Design review of a minibinder against a HEPN domain-containing protein

The starting design was a 63-residue minibinder with a long N-terminal loop and two helices, modelled against a HEPN domain-containing protein.

Target sequence: MTELRREIKNWWEQGKNDLKKAKVLFNTQNFDGTAFYCQQAVEKSLKALILFKSKEKKIEGHSLVYLGKQAKMPDNFFPSLRKLSPQYFISRYPDVTEEIPYELYDDIVAKEFLDTAEKVILRIKKQLE

Starting binder sequence: MRRRRDYYGADIPADEYSRAFRELDIAEAEYDANGFDPESGRVVREKVERVLEVIREGERAAQ

Computed backbone of the complex, before any changes:
């Protein structure tokens, strides 16, 4: 019980820290980095929620759609989860970044990802309370 | 021996997005295993583009 609660807290805190990083990167006009950390913030927050709800200890992967289904997120979030989910490749694989929608990474797209991440994380926070 | 269906618990996911994303996960694992070589990186790019196309197709259908 105590170890499980610590693991939930660790995932949740890491997710909040990643959202903070995403906001810093947005304010310095690093919009691909913004997208990456928005994805990480949501991924880690979903992992915390899955552990909280299901006592399932196995939480894997980077698919926000898969994690969202396991966390039983409301259906209306899934269009946004589908768009955010592939963003985690950007920082890890520079070769992929140079060819993948660099022309689509501007402040408008990055702000949309931030808004998605904030809305998802707010919903998760209410369920952890 | 590792099985490719671990994420979704099945060999073939039921919907197009999940299938495309599973292929992306596989390509990423190969890219890592091959030491980030350009050819494996190209495959990852193709799979990301595939996922993005599936998203766009879904958005057009909702028009």
């Amino acid at each position: 019980m105590t170890e499980l609660r610590r693991e939930i807290k660790n995932w949740w805190e890491q997710g909040k820290n990643d959202l903070k990083k995403a906001k810093v990167l947005f304010n310095t006009q690093n919009f691909d980095g913004t997208a990456f950390y928005c994805q990480q913030a949501v991924e880690k927050s979903l992992k915390a929620l899955i552990l909280f709800k299901s006592k399932e200890k196995k939480i894997e992967g980077h698919s926000l759609v898969y994690l969202g289904k396991q966390a039983k997120m409301p259906d209306n979030f899934f269009p946004s989860l589908r768009k955010l989910s592939p963003q985690y490749f950007i920082s890890r694989y520079p070769d992929v970044t140079e060819e993948i929608p660099y022309e689509l990474y501007d402040d408008i797209v990055a702000k949309e990802f931030l808004d998605t991440a904030e809305k998802v994380i707010l919903r998760i926070k209410k369920q952890l309370e | 021996m590792r099985r490719r269906r671990d994420y979704y618990g099945a060999d073939i996911p039921a919907d197009e997005y999940s299938r495309a994303f599973r292929e992306l996960d596989i390509a990423e694992a190969e890219y890592d295993a091959n030491g980030f070589d350009p050819e494996s990186g190209r495959v990852v790019r193709e799979k990301v583009e595939r996922v993005l196309e599936v998203i766009r197709e879904g958005e057009r259908a909702a028009q």

Every structure here was computed, and every outcome is a prediction, with no affinity measured.

In the binder's loop, Y7 lay against target E60 and G61, Y8 touched target Y66, and D15 formed a salt bridge with target K69. Helix 1 presented Y17, F21, L24, E28 and Y31 to a surface running from target V65 and R82 past P86 and F89 to Y93. Helix 2 placed V48 against target I100 and V51 against P86, while its I55 and E59 met target K83. This design was the first lead, and each trial mutated the current lead and was compared with it.

Trial 1 made E28→R and Y31→D in helix 1. Per the model, the pair probably impaired recognition of the target. E28 had formed a salt bridge with target R92 and a hydrogen bond with Y93, which Y31 also touched. The variant had no reliable pose. An arginine facing R92 could be repelled, and aspartate lacks a ring to lay against Y93, so either change may have contributed.

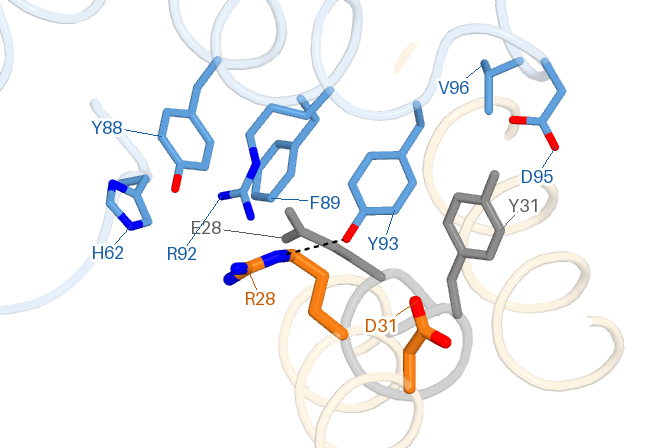
E28→R and Y31→D near target F89, R92 and Y93, with old side chains gray, new ones orange and target residues blue. In every panel, a dashed line is a polar contact in that particular model; a bond that most other predictions lack is treated as absent in the text.

Trial 2 combined Y17→A, F21→L and D32→S, after which the binder was predicted to bind more loosely. Y17 had rested on target V65 and R82 and hydrogen-bonded to the R82 backbone, and F21 had covered target H62, S63, S85 and P86. D32 had no regular partner. The model could not place the variant with confidence, plausibly because two broad rings had given way to smaller side chains.

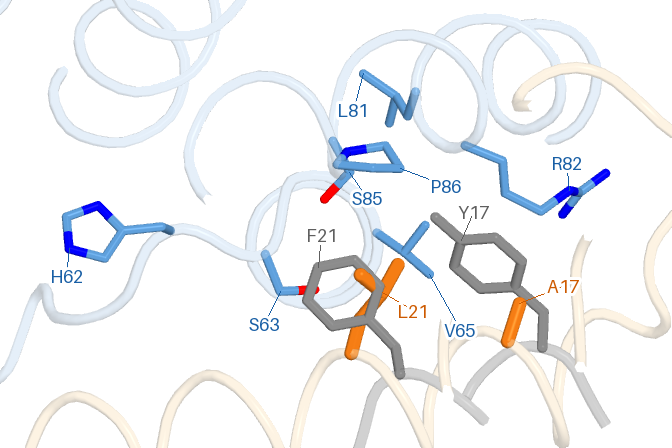
F21→L and Y17→A beside target H62, V65, R82 and P86.

Trial 3 paired F21→Y with E49→R. Against the current lead, this variant was predicted to be the weaker binder, and its pose was uncertain. Tyrosine keeps the ring at position 21 but adds a hydroxyl that needs room and a polar partner. E49, in helix 2, had only grazed target E99, though its charge reversal cannot be excluded as a cause.

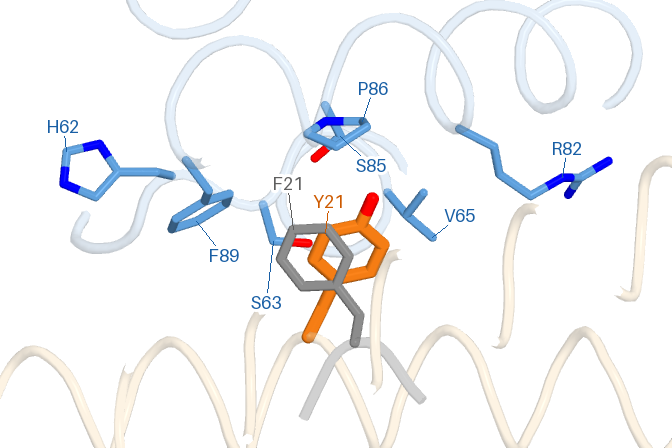
F21→Y among target H62, S63, S85 and P86.

Trial 4 introduced E28→Y and V48→I, which together were predicted to enhance recognition greatly. Y28 gave up the glutamate's salt bridge to target R92 and hydrogen bond to Y93, and lay against F89 and R92 instead. I48 kept the valine's contact with target I100 and also reached I90 and Y93. Elsewhere, binder Y8 met target G61, D25 met F89, and the G41 backbone hydrogen-bonded to Y93. Binder Y7 lost a backbone hydrogen bond to target Y66, F36 left Y93, and V44 left V96.

A tyrosine ring can pack against both phenylalanine and the flat end of arginine, and isoleucine extends valine by one carbon. Fuller coverage of this largely nonpolar patch may therefore have outweighed the lost polar bonds, although neither mutation was tested alone. The variant became the current lead.

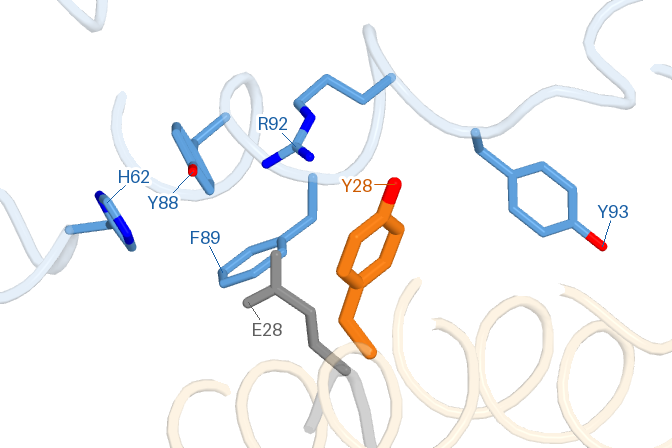
E28→Y beside target F89, R92 and Y93.

In trial 5, after F21→N and I48→M, the binder was expected to bind far more loosely. F21 had spanned the target from H62 to F89, and I48 had sat among target I90, Y93 and I100. No dependable pose emerged. Asparagine is small and polar, and methionine is more flexible than isoleucine, so both sites may have been filled less well.

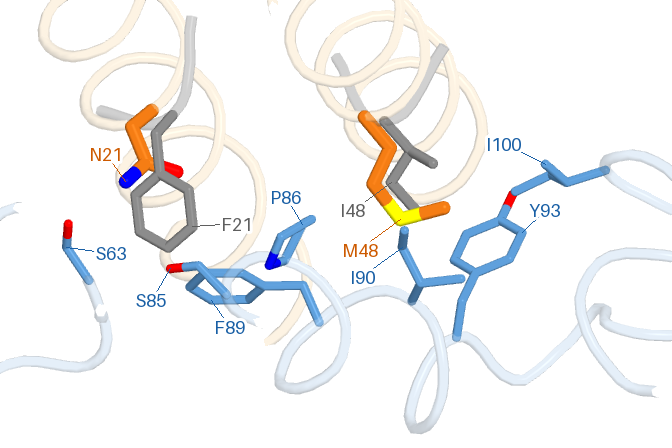
F21→N and I48→M near target P86, F89, I90 and I100, with the variant laid onto the earlier pose.

Trial 6 made D11→L, Y28→E and E59→Y, giving what was modelled as a much weaker binder than the current lead. Its placement was unresolved. D11 had no lasting contact, but the other mutations removed the ring against target F89 and R92 and the acid paired with target K83. The starting design had accommodated E28, so that reversion alone need not explain the missing pose.

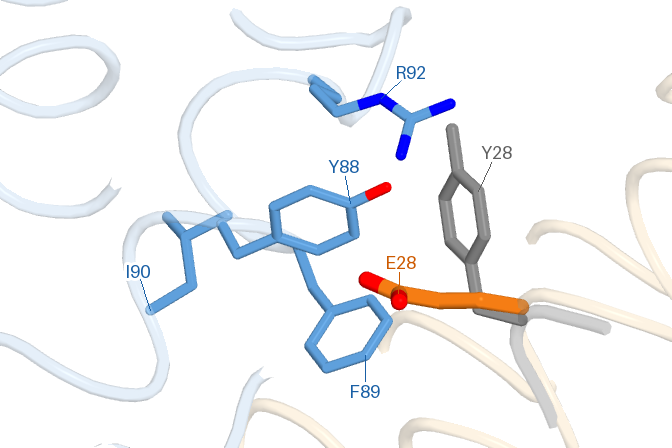
Y28→E near target F89 and R92, with the variant laid onto the earlier pose.

Trial 7 combined A10→Y, I55→V and E59→P. Per the model, they probably impaired recognition severely, leaving no trustworthy pose. In the current lead, loop residue A10 touched target Y66, while I55 and E59 both engaged target K83. Valine offers less reach, and proline cannot form a salt bridge and tends to disrupt helices. The bulk added at position 10 was another possible cost.

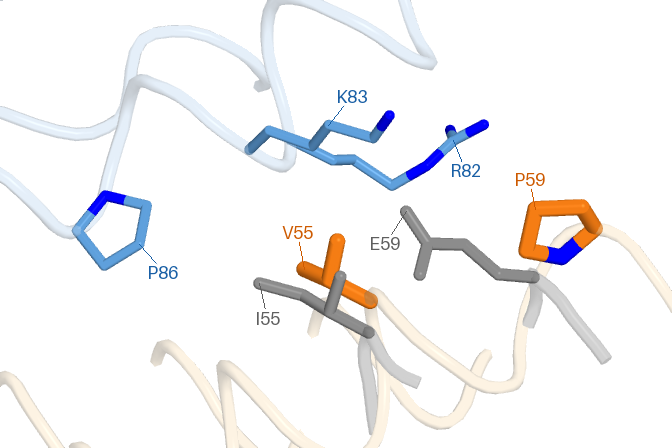
I55→V and E59→P beside target R82, K83 and P86.

Trial 8 changed the loop with D11→L and D15→L, after which the binder was predicted to bind much more loosely. D11 had no steady partner, and D15 by now only brushed target K69. Neither leucine found a lasting contact, the pose shifted, and binder Y8 left target G61. Such light contacts hardly explain so large a loss; the aspartates may have helped shape the loop.

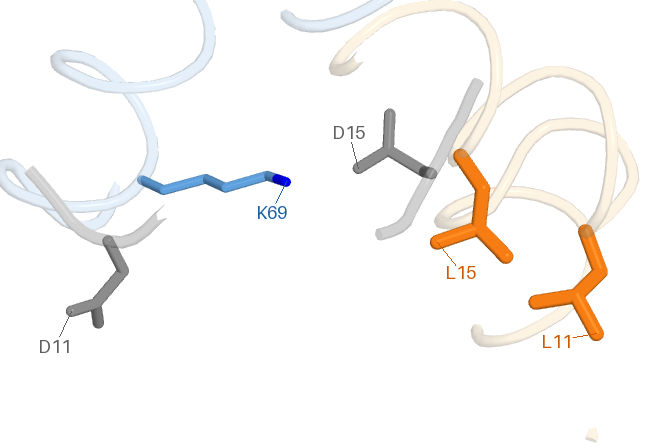
D15→L and D11→L with target K69.

Trial 9 tried A10→V, F21→T and D25→Y. Relative to the current lead, the result was predicted to be far weaker, and the model settled on no position for it. A10 had touched target Y66, and both F21 and D25 had touched target F89. Threonine cannot cover the surface that phenylalanine does, and a new ring one helical turn away evidently did not rescue this combination.

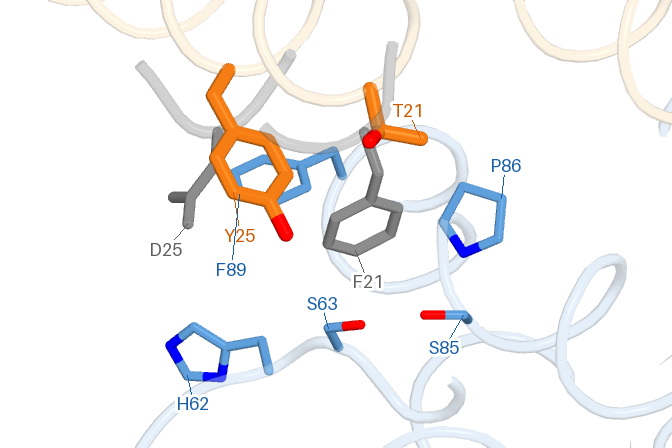
F21→T and D25→Y near target H62, P86 and F89.

Trial 10 made R5→K, A10→N and Y28→E, a set predicted to impair recognition sharply. R5 had no regular target contact, A10 had met target Y66, and Y28 had lain on target F89 and R92. Losing that ring was a plausible cause, but without a credible pose the effects of the loop mutations could not be read.

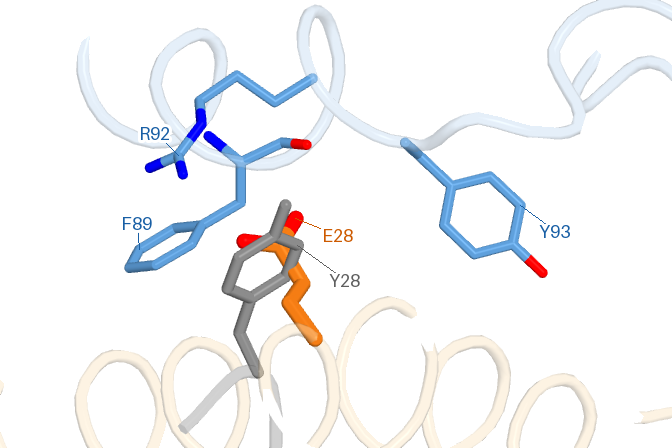
Y28→E near target F89, R92 and Y93, with the variant laid onto the earlier pose.

After Y28→E, R45→E and I48→R in trial 11, the binder was expected to bind far more loosely and could not be placed reliably. Besides removing the Y28 ring, this reversed the charge of R45, which had touched target I100, and put a charge where I48 had met target I90, Y93 and I100. Burying arginine among such side chains is usually costly.

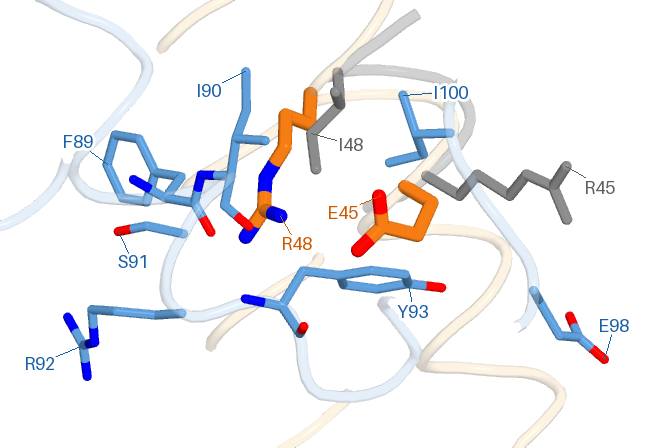
I48→R and R45→E near target I90, Y93 and I100, with the variant laid onto the earlier pose.

Trial 12 combined A10→S, I55→M and E59→M. This variant was computed to be much weaker than the current lead, with no convincing pose. Serine was a small change beside target Y66. The methionines replaced a branched side chain and an acid that had both met target K83, and neither could balance the lysine's charge.

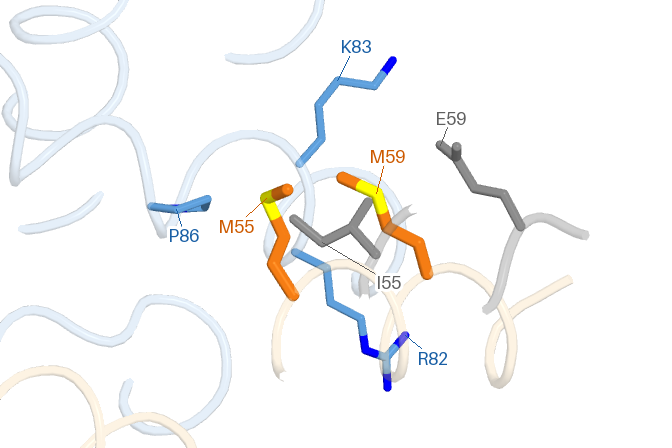
I55→M and E59→M beside target R82, K83 and P86.

Trial 13 introduced A10→I, Y28→L and I55→E, which per the model probably impaired recognition severely. The original residues had touched target Y66, the F89 and R92 pair, and K83, respectively, and the variant's pose was uncertain. Leucine is nonpolar but lacks a flat ring. Glutamate might have paired with K83, but it sacrificed the nonpolar surface of isoleucine.

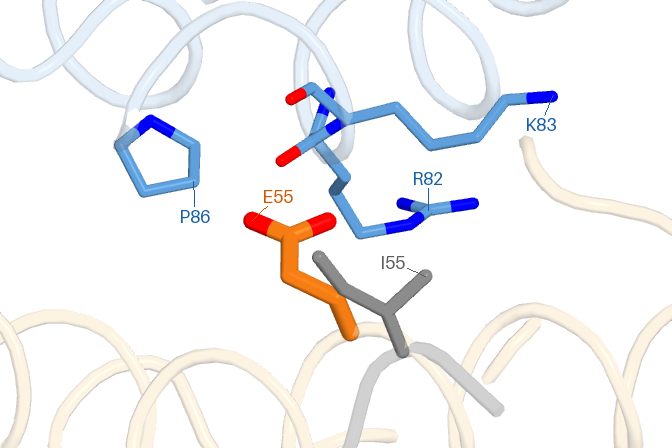
I55→E near target R82, K83 and P86, with the variant laid onto the earlier pose.

Following Y8→E, A10→L and L24→V in trial 14, the binder was predicted to bind much more loosely. Y8 had rested on target E60 and G61, A10 on Y66, and L24 on F89. No reliable pose remained. A glutamate beside target E60 could be repelled, while valine is shorter than leucine and less suited to a helix.

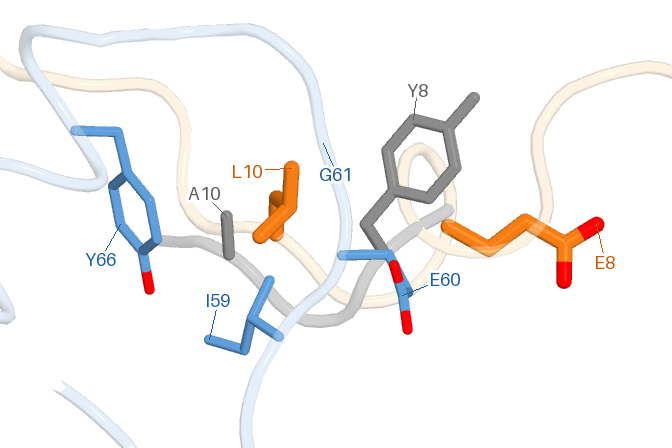
Y8→E and A10→L near target E60, G61 and Y66, with the variant laid onto the earlier pose.

Trial 15 paired A10→F with D15→M, and the variant was modelled as weaker than the current lead. A10 had touched target Y66 and D15 had skimmed K69, but neither replacement held a contact. The pose moved, and binder Y8 again left target G61. As in trial 8, larger nonpolar side chains seemed to displace the loop without adding any packing.

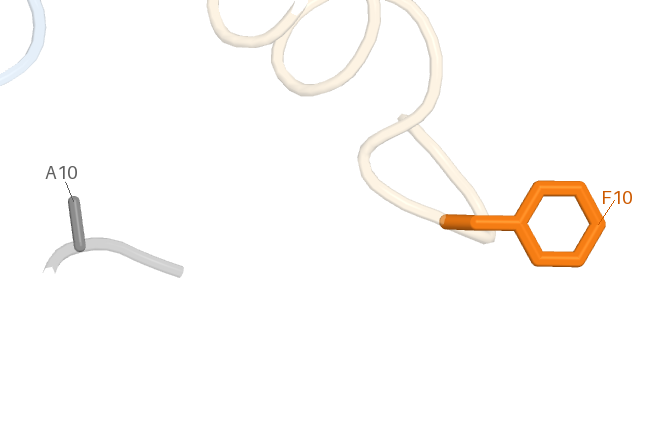
A10→F with the old binder laid onto the new pose and no target residue close enough to draw.

Trial 16 made A10→I and E59→A, which were predicted to impair recognition greatly and gave no dependable pose. Isoleucine may have crowded the spot where alanine met target Y66, and A59 could not keep the salt bridge to target K83. Every variant lacking E59 fared much worse in the predictions, though each carried other mutations.

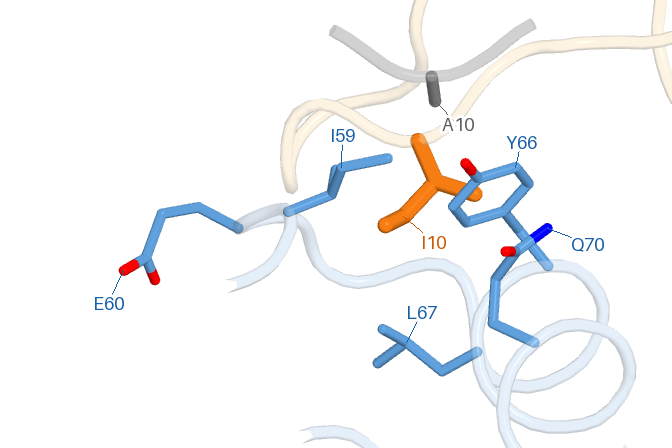
A10→I near target E60, Y66 and Q70, with the variant laid onto the earlier pose.

With Y28→Q, G41→N and I48→F in trial 17, the binder was expected to bind far more loosely, and its position was unresolved. Glutamine removed the ring against target F89 and R92. Asparagine added a side chain where the G41 backbone had hydrogen-bonded to target Y93. Phenylalanine may have fitted poorly among target I90, Y93 and I100, where isoleucine had sat.

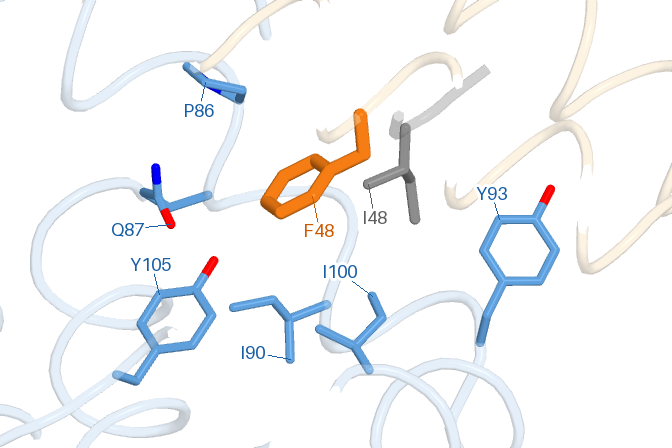
I48→F among target I90, Y93 and I100.

Trial 18 combined A10→S with L52→F, producing what was predicted to be a weaker binder than the current lead. S10 lost the alanine's contact with target Y66. In helix 2, F52 kept the leucine's contact with target I90 and added P86, and binder I55 reached target R82. However, binder I48 left target Y93 and Y8 left G61. The larger ring may have gained local packing at its neighbours' expense, though the serine could also have been responsible.

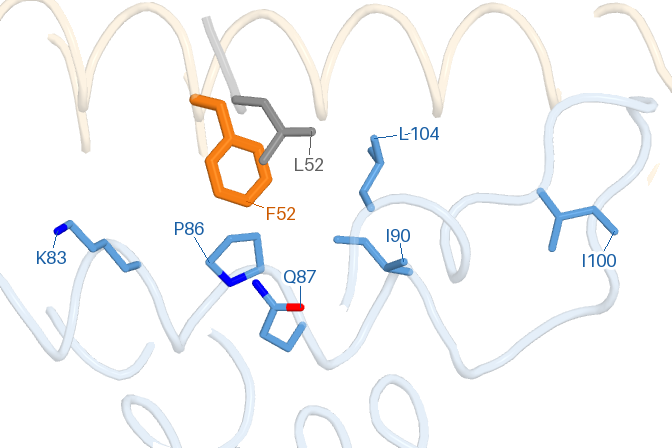
L52→F near target K83, P86, I90 and I100.

Trial 19 made A10→N, E23→D and E49→L. Per the model, they probably enhanced recognition. N10 kept the alanine's contact with target Y66 and added hydrogen bonds to Y66 and the E60 backbone. Position 23 had no steady contact before or after, while L49 lightly touched target I100, P101 and Y102, where E49 had held none. Binder Y8 gained a hydrogen bond to target H62, and Y31 left Y93.

Asparagine's amide can both donate and accept hydrogen bonds, and may have anchored the loop. It was not isolated, however, and it had not rescued trial 10, where Y28 was absent. All three mutations were carried forward.

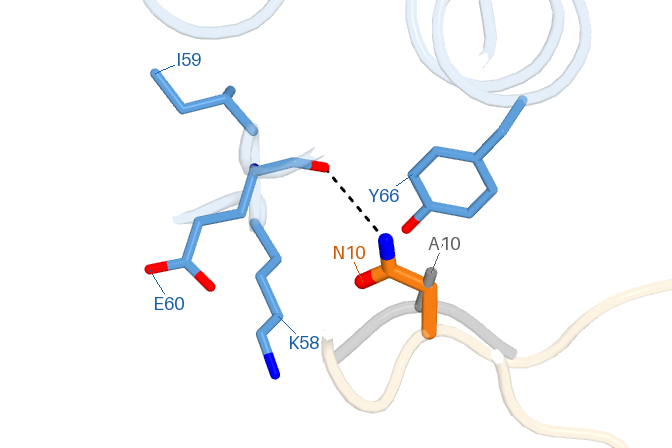
A10→N beside target K58, I59, E60 and Y66.

The trial 19 variant was the best design overall. It carried A10→N, E23→D, E28→Y, V48→I and E49→L, had a confidently modelled interface, and was predicted to bind far better than the starting design.

Final binder sequence: MRRRRDYYGNDIPADEYSRAFRDLDIAYAEYDANGFDPESGRVVREKILRVLEVIREGERAAQ

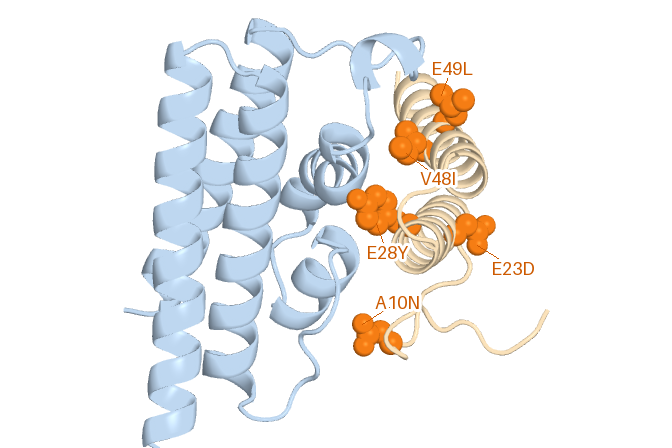
The final complex, with the target pale blue, the binder pale orange and side chains that differ from the start as orange spheres.

The predictions favored a binder that covered the target surface around P86, F89, I90, Y93 and I100 with well-fitted nonpolar side chains. On helix 1, that meant phenylalanine at 21 spanning target H62 to F89, tyrosine at 28 against F89 and R92, and support from Y17 and L24. On helix 2, it meant isoleucine at 48, with V51 and L52 alongside and G41 close to target Y93. Polar contacts bordered this patch: binder E59 paired with target K83 next to I55, R45 paired with target E99, and Y8 and N10 hydrogen-bonded to the target around E60, H62 and Y66.

The predictions disfavored variants that replaced F21, Y28 or I48, removed the acid at 59, or put larger nonpolar side chains at loop positions 10, 11 and 15. Because every trial changed several residues, these preferences are better supported in combination than at any single position.